The target is a bacterial L,D-transpeptidase.

Target sequence: MNKIKFNSVIKNLKNRFSSIPALFVIVDSSEQMIHLIKNKKVIKSYSVSTAKKGMGNKEGSNQTPAGIHSIGEKIGNGAPKKRIFLDRKDTGIDWDESMSGENKILTRILRLRGLEPGVNSGPGIDSWERYIYIHGTNREDLIGTPMSHGCVCMRNKDVIDFFNSVPEDTIVVID

Starting binder sequence: QEDDGFLTNYERREVINASEIIAYLLRKFERNGSLTPRERKALIRLLKFLIQIFEKALRRRRRQ

Modelled complex:
Amino acid sequence: MNKIKFNSVIKNLKNRFSSIPALFVIVDSSEQMIHLIKNKKVIKSYSVSTAKKGMGNKEGSNQTPAGIHSIGEKIGNGAPKKRIFLDRKDTGIDWDESMSGENKILTRILRLRGLEPGVNSGPGIDSWERYIYIHGTNREDLIGTPMSHGCVCMRNKDVIDFFNSVPEDTIVVID
Amino acid sequence: QEDDGFLTNYERREVINASEIIAYLLRKFERNGSLTPRERKALIRLLKFLIQIFEKALRRRRRQ
């Protein structure tokens, strides 16, 4: 993430919160990366995949919503790597390569709540109501390029480390 | 897959993924002659999940 973009995010957060959180997250869709920021320093970075159709906030668009979010729900603590989730519930089944098909939600779920009314919060454009997650995937082969239907996908090892590094209510800026 | 409006985009993806897991479990059952207790519970829960999604969609349509 370049310094100009980082400084722009910092300025935007200061404007909205009168200060910046000590710990927050930036999803950089142009680089397909997620960064964990502590005390204004990037302390961890991971490759991600955002939506194949790009950025957008409308329900049904299959696009990744931009703007300021928070982590509203964390699901899957203690689950094994590659555990499959459906409707945010543990299926008891682990994914393996003999199980082909669609991109699945694996390992961990961090559900995002939009914090900007009229942008990513409210009817028809609400990230929470659109079920926008940061989650693990069976398509680790595609991580680093846009491929999802709106969510932010991570490699399964990375999403476990990320999940353990961020509490609920952590600010997530998607840019 | 064409969106006919009966299921939401979220529901459609959940149905497809549930169906793929069910197919996987049924192929394993055919090959091995059995499923583990965990796999049997998962299969039952997946079938109930599919029923619940379609029942919810039917209720939504009747209100319209």

All structures and binding effects described here are computed predictions, and none has been measured.

Round 1. Carrying R13W+E14M+Y24W+F49Y, the binder is predicted to bind better than the starting design. In helix 1, W13 gives up arginine's contacts with target N62 and H149, lies against I105 and C151, and hydrogen-bonds to the N103 backbone. M14 stays beside target L86 and D87 while removing a negative charge next to that aspartate. W24 keeps target M99 as a neighbor and switches its hydrogen bond from D96 to S98. In helix 2, Y49 adds a hydrogen bond to target D87. More nonpolar contact and less repulsion may both help, but the credit cannot be divided. This variant becomes the current lead.

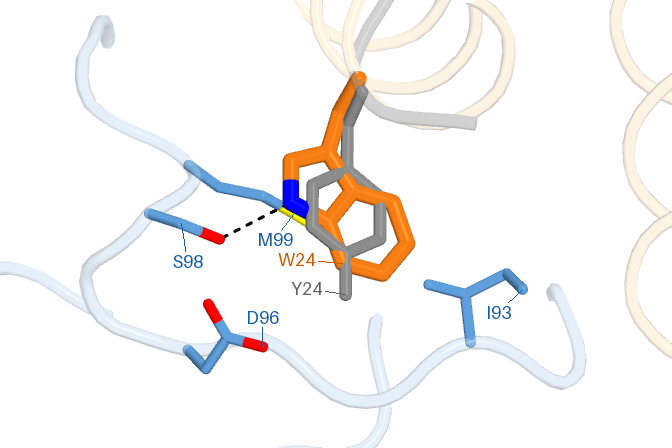
Y24W near target I93, D96, S98 and M99, with the old side chain gray, the new one orange and target residues blue. Dashes in these pictures mark polar contacts in a single prediction; a bond that most other predictions lack is treated as absent in the text.

Round 2. With Y10K+M14Y+E20S+W24K applied, predicted binding is greatly reduced. Y10, in helix 1, hydrogen-bonds to target D87, R88 and Y133, whereas K10 retains only a contact with Y131. S20 replaces a salt bridge to target K104 with a hydrogen bond. Y14 gains a hydrogen bond to target D87 and K24 a salt bridge to D96, but these apparently fail to offset the losses. The current lead stays.

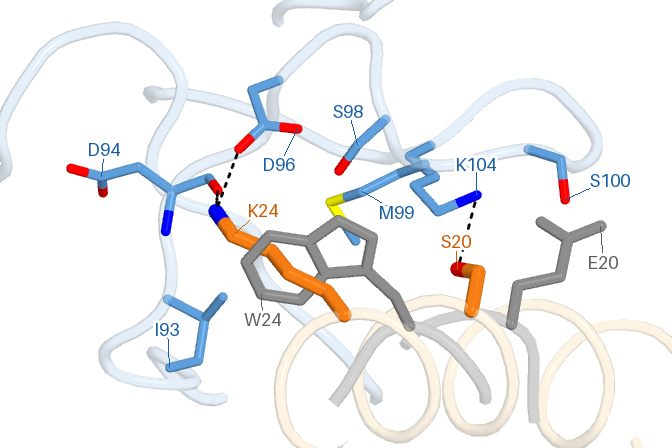
W24K and E20S near target D94, D96, S98, M99 and K104.

Round 3. Binding is modelled for E20Y+Y49W, and the result is a large loss relative to the current lead. Neutral Y20 only grazes target S100 and E102, and the salt bridge to K104 disappears. W49 still covers target L86 and D87 but lacks tyrosine's hydrogen bond to D87. Binder N9 and Y10 also lose hydrogen bonds. The larger rings may unsettle the wider interface, and neither is kept.

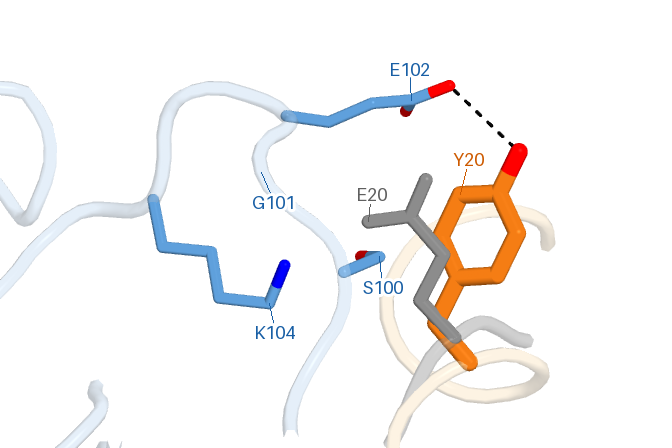
E20Y near target S100, G101, E102 and K104.

Round 4. Introducing E2M+N9H+E20L+R38F sharply decreases predicted affinity. L20 rests against target E102 but cannot pair with K104. H9 keeps the hydrogen bond to target N62 and loses the one to the G60 backbone. F38, in helix 2, stays against target G92 and removes a positive charge near R83, while M2, in a loop, makes no lasting contact. The missing salt bridge is shared with rounds 2 and 3, which suggests that the acid at position 20 matters. The current lead is unchanged.

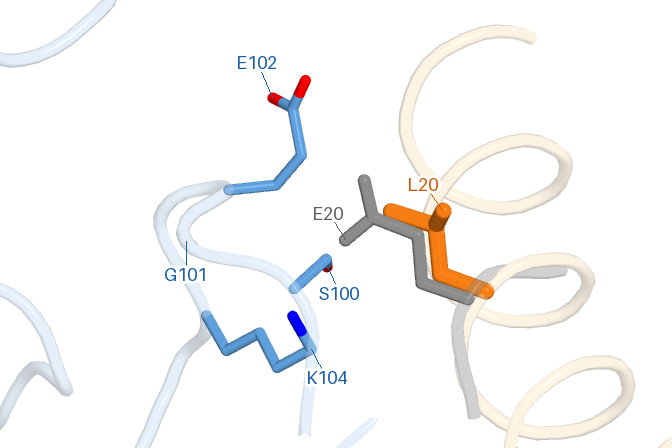
E20L near target S100, G101, E102 and K104.

Round 5. Carrying Y10R+N17D+R27A+A42S, the binder is impaired in predicted binding relative to the current lead. R10 forms a salt bridge with target D87, but it also brings positive charge close to R88 and abandons Y133. D17 leaves target N103 and K104 for L86, a poor neighbor for a charge. S42 adds a hydrogen bond to the target T91 backbone, and A27 gives up only a faint contact with S98. A neutral donor may suit the mixed charges of D87 and R88 better than arginine does. The set is dropped.

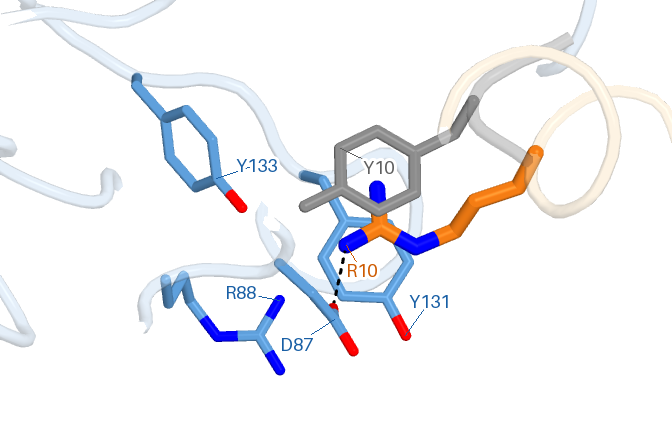
Y10R near target D87, R88, Y131 and Y133.

Round 6. Carrying Y10W+I21F, the binder is expected to bind far worse than the current lead. W10 preserves contact with target Y131 and Y133 but makes none of tyrosine's hydrogen bonds. F21, in helix 1, keeps target I84 and I93 and also reaches T91. Since both new side chains remain against the target, the lost polar bonds at position 10 are a likely cause, though crowding by F21 is possible. Neither replacement is retained.

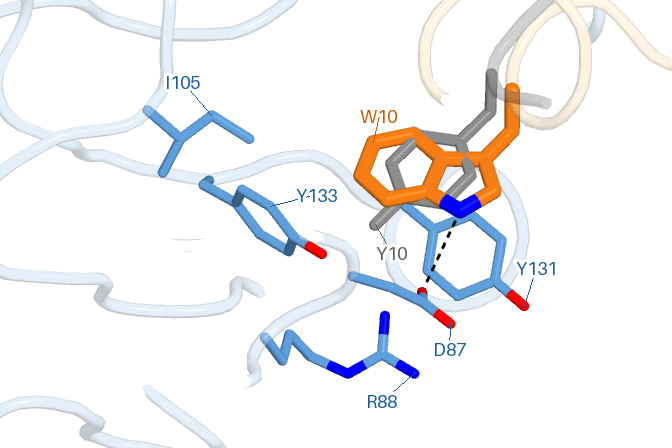
Y10W near target D87, R88, I105, Y131 and Y133.

Round 7. With Y10L+N17K+R45S+Y49W applied, modelled binding is strongly reduced. L10 touches only target Y131. K17 sits by target L86, having lost asparagine's contacts with N103 and K104. S45, in helix 2, no longer reaches the target T91 backbone, and W49 again lacks the hydrogen bond to D87. Every replacement removes a polar interaction, so no single one can be blamed. The current lead stands.

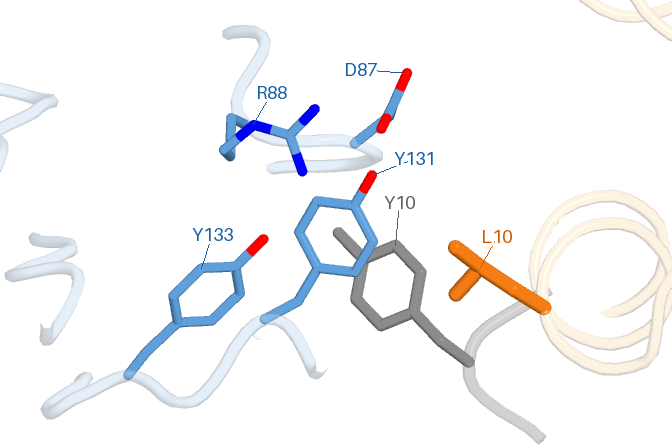
Y10L near target D87, R88, Y131 and Y133.

Round 8. For N9L+Y10F+M14F+E39D, the computed result is a large loss in binding relative to the current lead. F10 differs from tyrosine only by the hydroxyl, yet it loses the hydrogen bonds and both target aromatic partners, Y131 and Y133, keeping just D87. L9 disengages from target G60 and N62. F14 stays against target L86 and D87, and position 39 remains marginal beside I93. The hydroxyl may help position the ring, although the other changes cloud this reading. Nothing is carried forward.

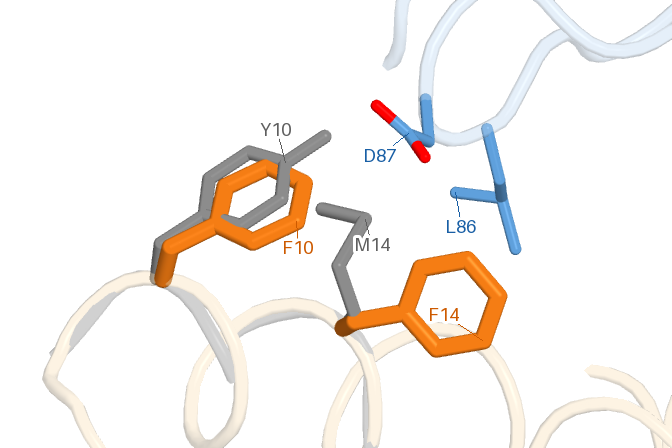
Y10F and M14F near target L86 and D87, with the old binder laid onto the new pose.

Round 9. Introducing I21L+L46S increases predicted affinity. L21 keeps target I93 and exchanges I84 for T91. Position 46, in helix 2, only brushes target L86 before and after, and binder N17 loses its hydrogen bond to the target N103 backbone. The contacts do not explain the gain well. Leucine generally favors a helix more than isoleucine and may fit better here, but its effect is not separated from that of S46. Both replacements join the current lead.

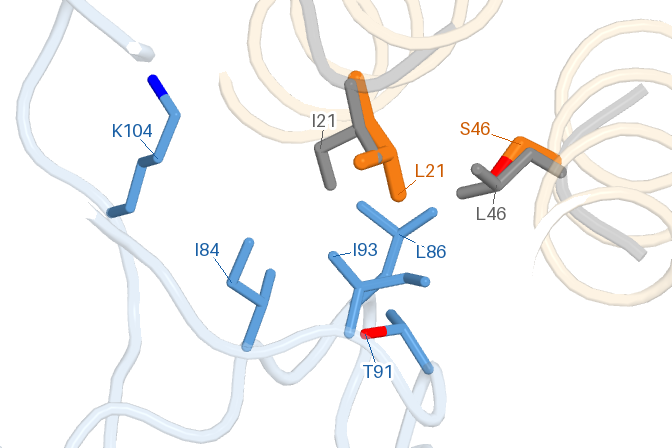
I21L and L46S near target I84, L86, T91 and I93.

Round 10. Carrying Y10H+Y49F, the binder is severely impaired in predicted binding relative to the current lead. H10 is aromatic and polar but shorter than tyrosine, and it keeps only target Y131, losing D87 and Y133. F49 makes the same contacts with target L86 and D87 as Y49, which has no hydrogen bond there in the current lead. Binder W13 and M14 also lose contacts. Position 10 looks the likelier cause, and the pair is discarded.

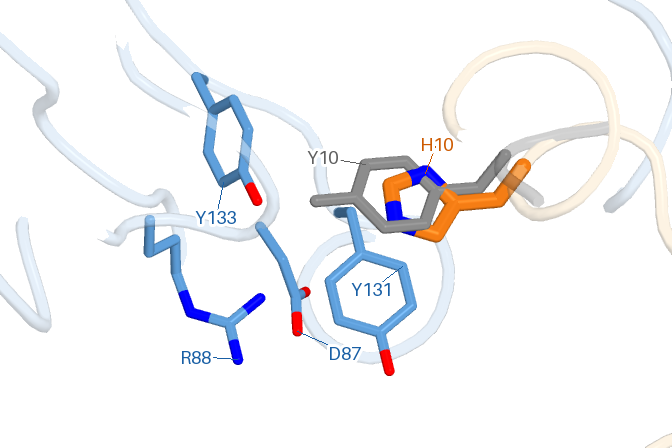
Y10H near target D87, R88, Y131 and Y133.

Round 11. Carrying N9S+I51A, the binder is predicted to bind about as well as the current lead. The shorter S9 loses asparagine's hydrogen bonds to target G60 and N62 and is left at the fringe of both. Position 51 has no persistent target contact with either side chain. The N9 bonds thus seem dispensable, which makes their loss a weak explanation for earlier declines. The current lead is kept.

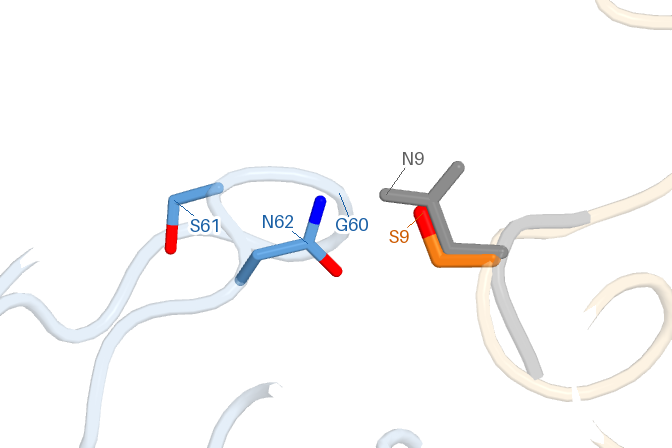
N9S near target G60, S61 and N62.

Round 12. With R45E+Y49F applied, binding is expected to be roughly maintained. R45 has only a glancing contact with target D90 in the current lead, and E45 has no stable partner. F49 preserves the contacts with target L86 and D87. The hydroxyl at position 49 therefore appears optional, strengthening the inference that Y10H drives the loss in round 10. Neither replacement is adopted.

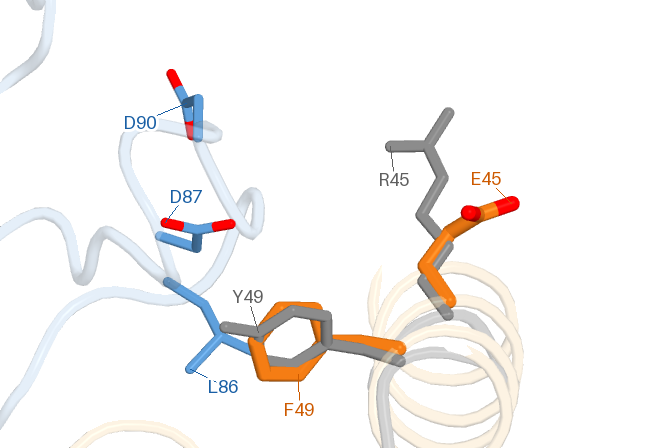
Y49F and R45E near target L86, D87 and D90.

Round 13. Binding is computed for D4I+W13R+W24Y+L58E, and the result is approximate parity with the current lead. R13 keeps target I105 and hydrogen-bonds to H135, while losing N103 and C151. Y24 stays against target M99 without the hydrogen bond to S98. Positions 4 and 58 make no regular target contact. Both tryptophans from round 1 revert at no clear net cost, so neither seems essential in this background. The current lead keeps them.

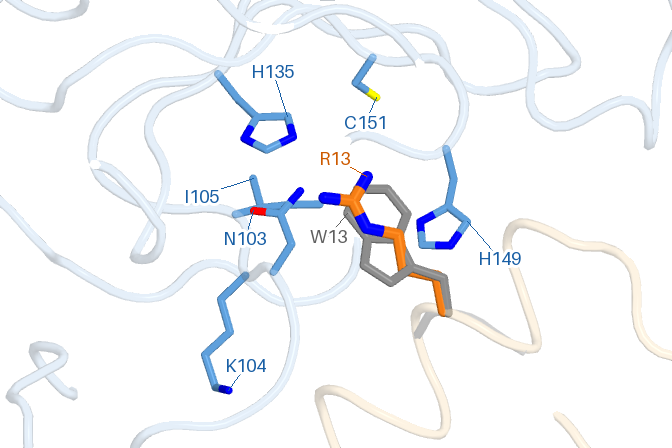
W13R near target N103, I105, H135 and C151.

Round 14. Introducing N17Q+E39D decreases predicted affinity. The longer Q17 stays against target K104 and restores a hydrogen bond to the N103 backbone, but binder M14 and Y49 both lose contact with target L86. D39, like E39, hardly meets target I93. The added bond may come at the cost of nonpolar contact nearby, though a contribution from D39 cannot be excluded. The pair is set aside.

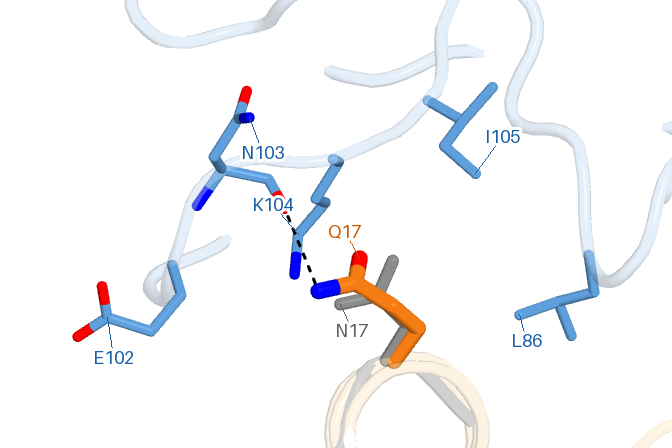
N17Q near target L86, N103 and K104.

Round 15. Carrying R38E+E39R, the binder is essentially unchanged in predicted binding relative to the current lead. Position 38 rests against target G92 with either charge, and position 39 still only skims I93. Neither new side chain forms a salt bridge, so this stretch of helix 2 appears tolerant of swapped charges. The current lead remains.

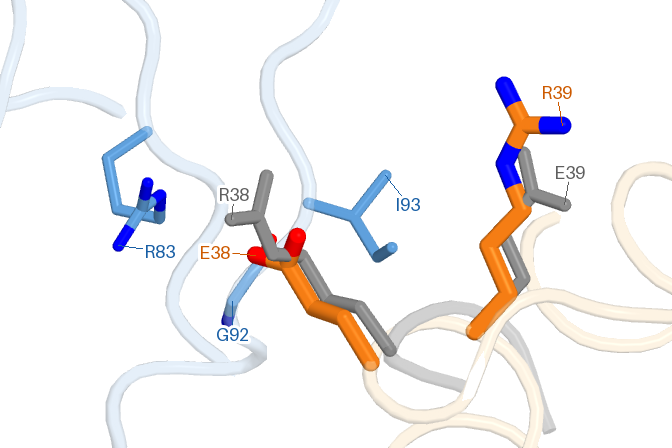
R38E and E39R near target R83, G92 and I93.

Round 16. Carrying M14Y+L21T, the binder is predicted to bind far worse than the current lead. In the lead, M14 lies against target L86, D87 and I105, and L21 against T91 and I93. The variant cannot be placed reliably on the target, so its contacts are unknown. A rigid ring at 14 and a smaller, polar side chain at 21 could each disturb these largely nonpolar patches. Both are dropped.

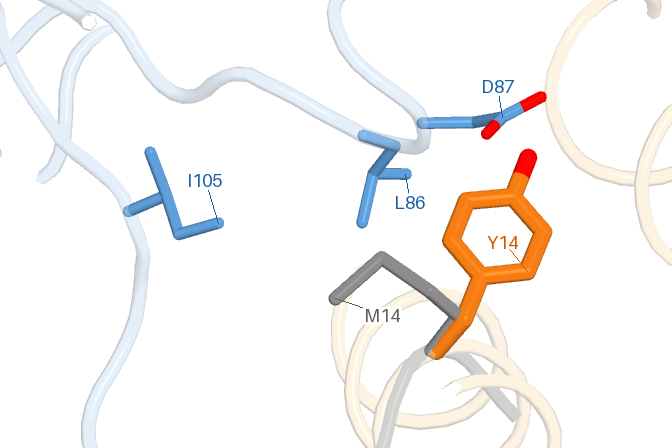
M14Y near target L86, D87 and I105.

The best design overall comes from round 9 and carries R13W+E14M+I21L+Y24W+L46S+F49Y. It is predicted to bind better than the starting design, with a confidently modelled interface.

Final binder sequence: QEDDGFLTNYERWMVINASELIAWLLRKFERNGSLTPRERKALIRSLKYLIQIFEKALRRRRRQ

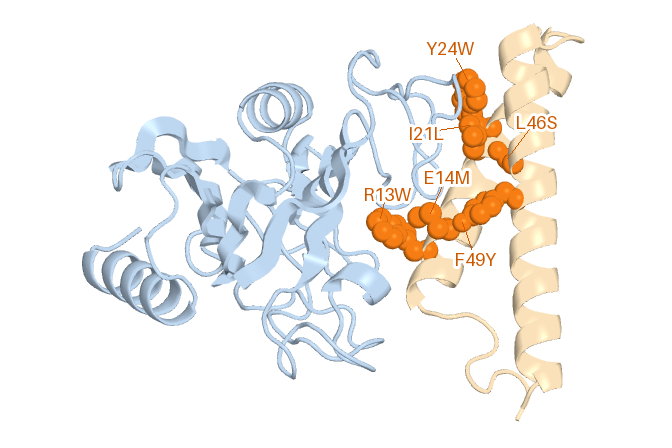
The whole final complex, with the target pale blue, the binder pale orange and side chains that differ from the start as orange spheres.

The predictions favor a binder whose first helix carries most of the interface, lying mainly along target loops. The clearest preference is for tyrosine at 10, with its ring against target Y131 and Y133 and hydrogen bonds to D87 and Y133. Next comes glutamate at 20, paired with target K104. Every variant altering either position fares worse, although each also carries other replacements. The predictions further favor flexible, uncharged methionine at 14 beside target L86, D87 and I105, asparagine at 17 beside K104, and leucine at 21 against T91 and I93.

Other positions allow more choice. Tryptophan or arginine serves at 13 near target I105 and H135, tryptophan or tyrosine at 24 against M99, and tyrosine or phenylalanine at 49 over L86 and D87. Serine is tolerated at 9, as are the charge reversals tried at 38, 39 and 45. The predictions argue against replacing Y10, N17 or E20, against aromatic rings at 14 and against tryptophan at 49. Phenylalanine and threonine at 21 also appear only in variants with poorer predicted binding. A new hydrogen bond or salt bridge is not enough to favor a design when established contacts are lost along with it.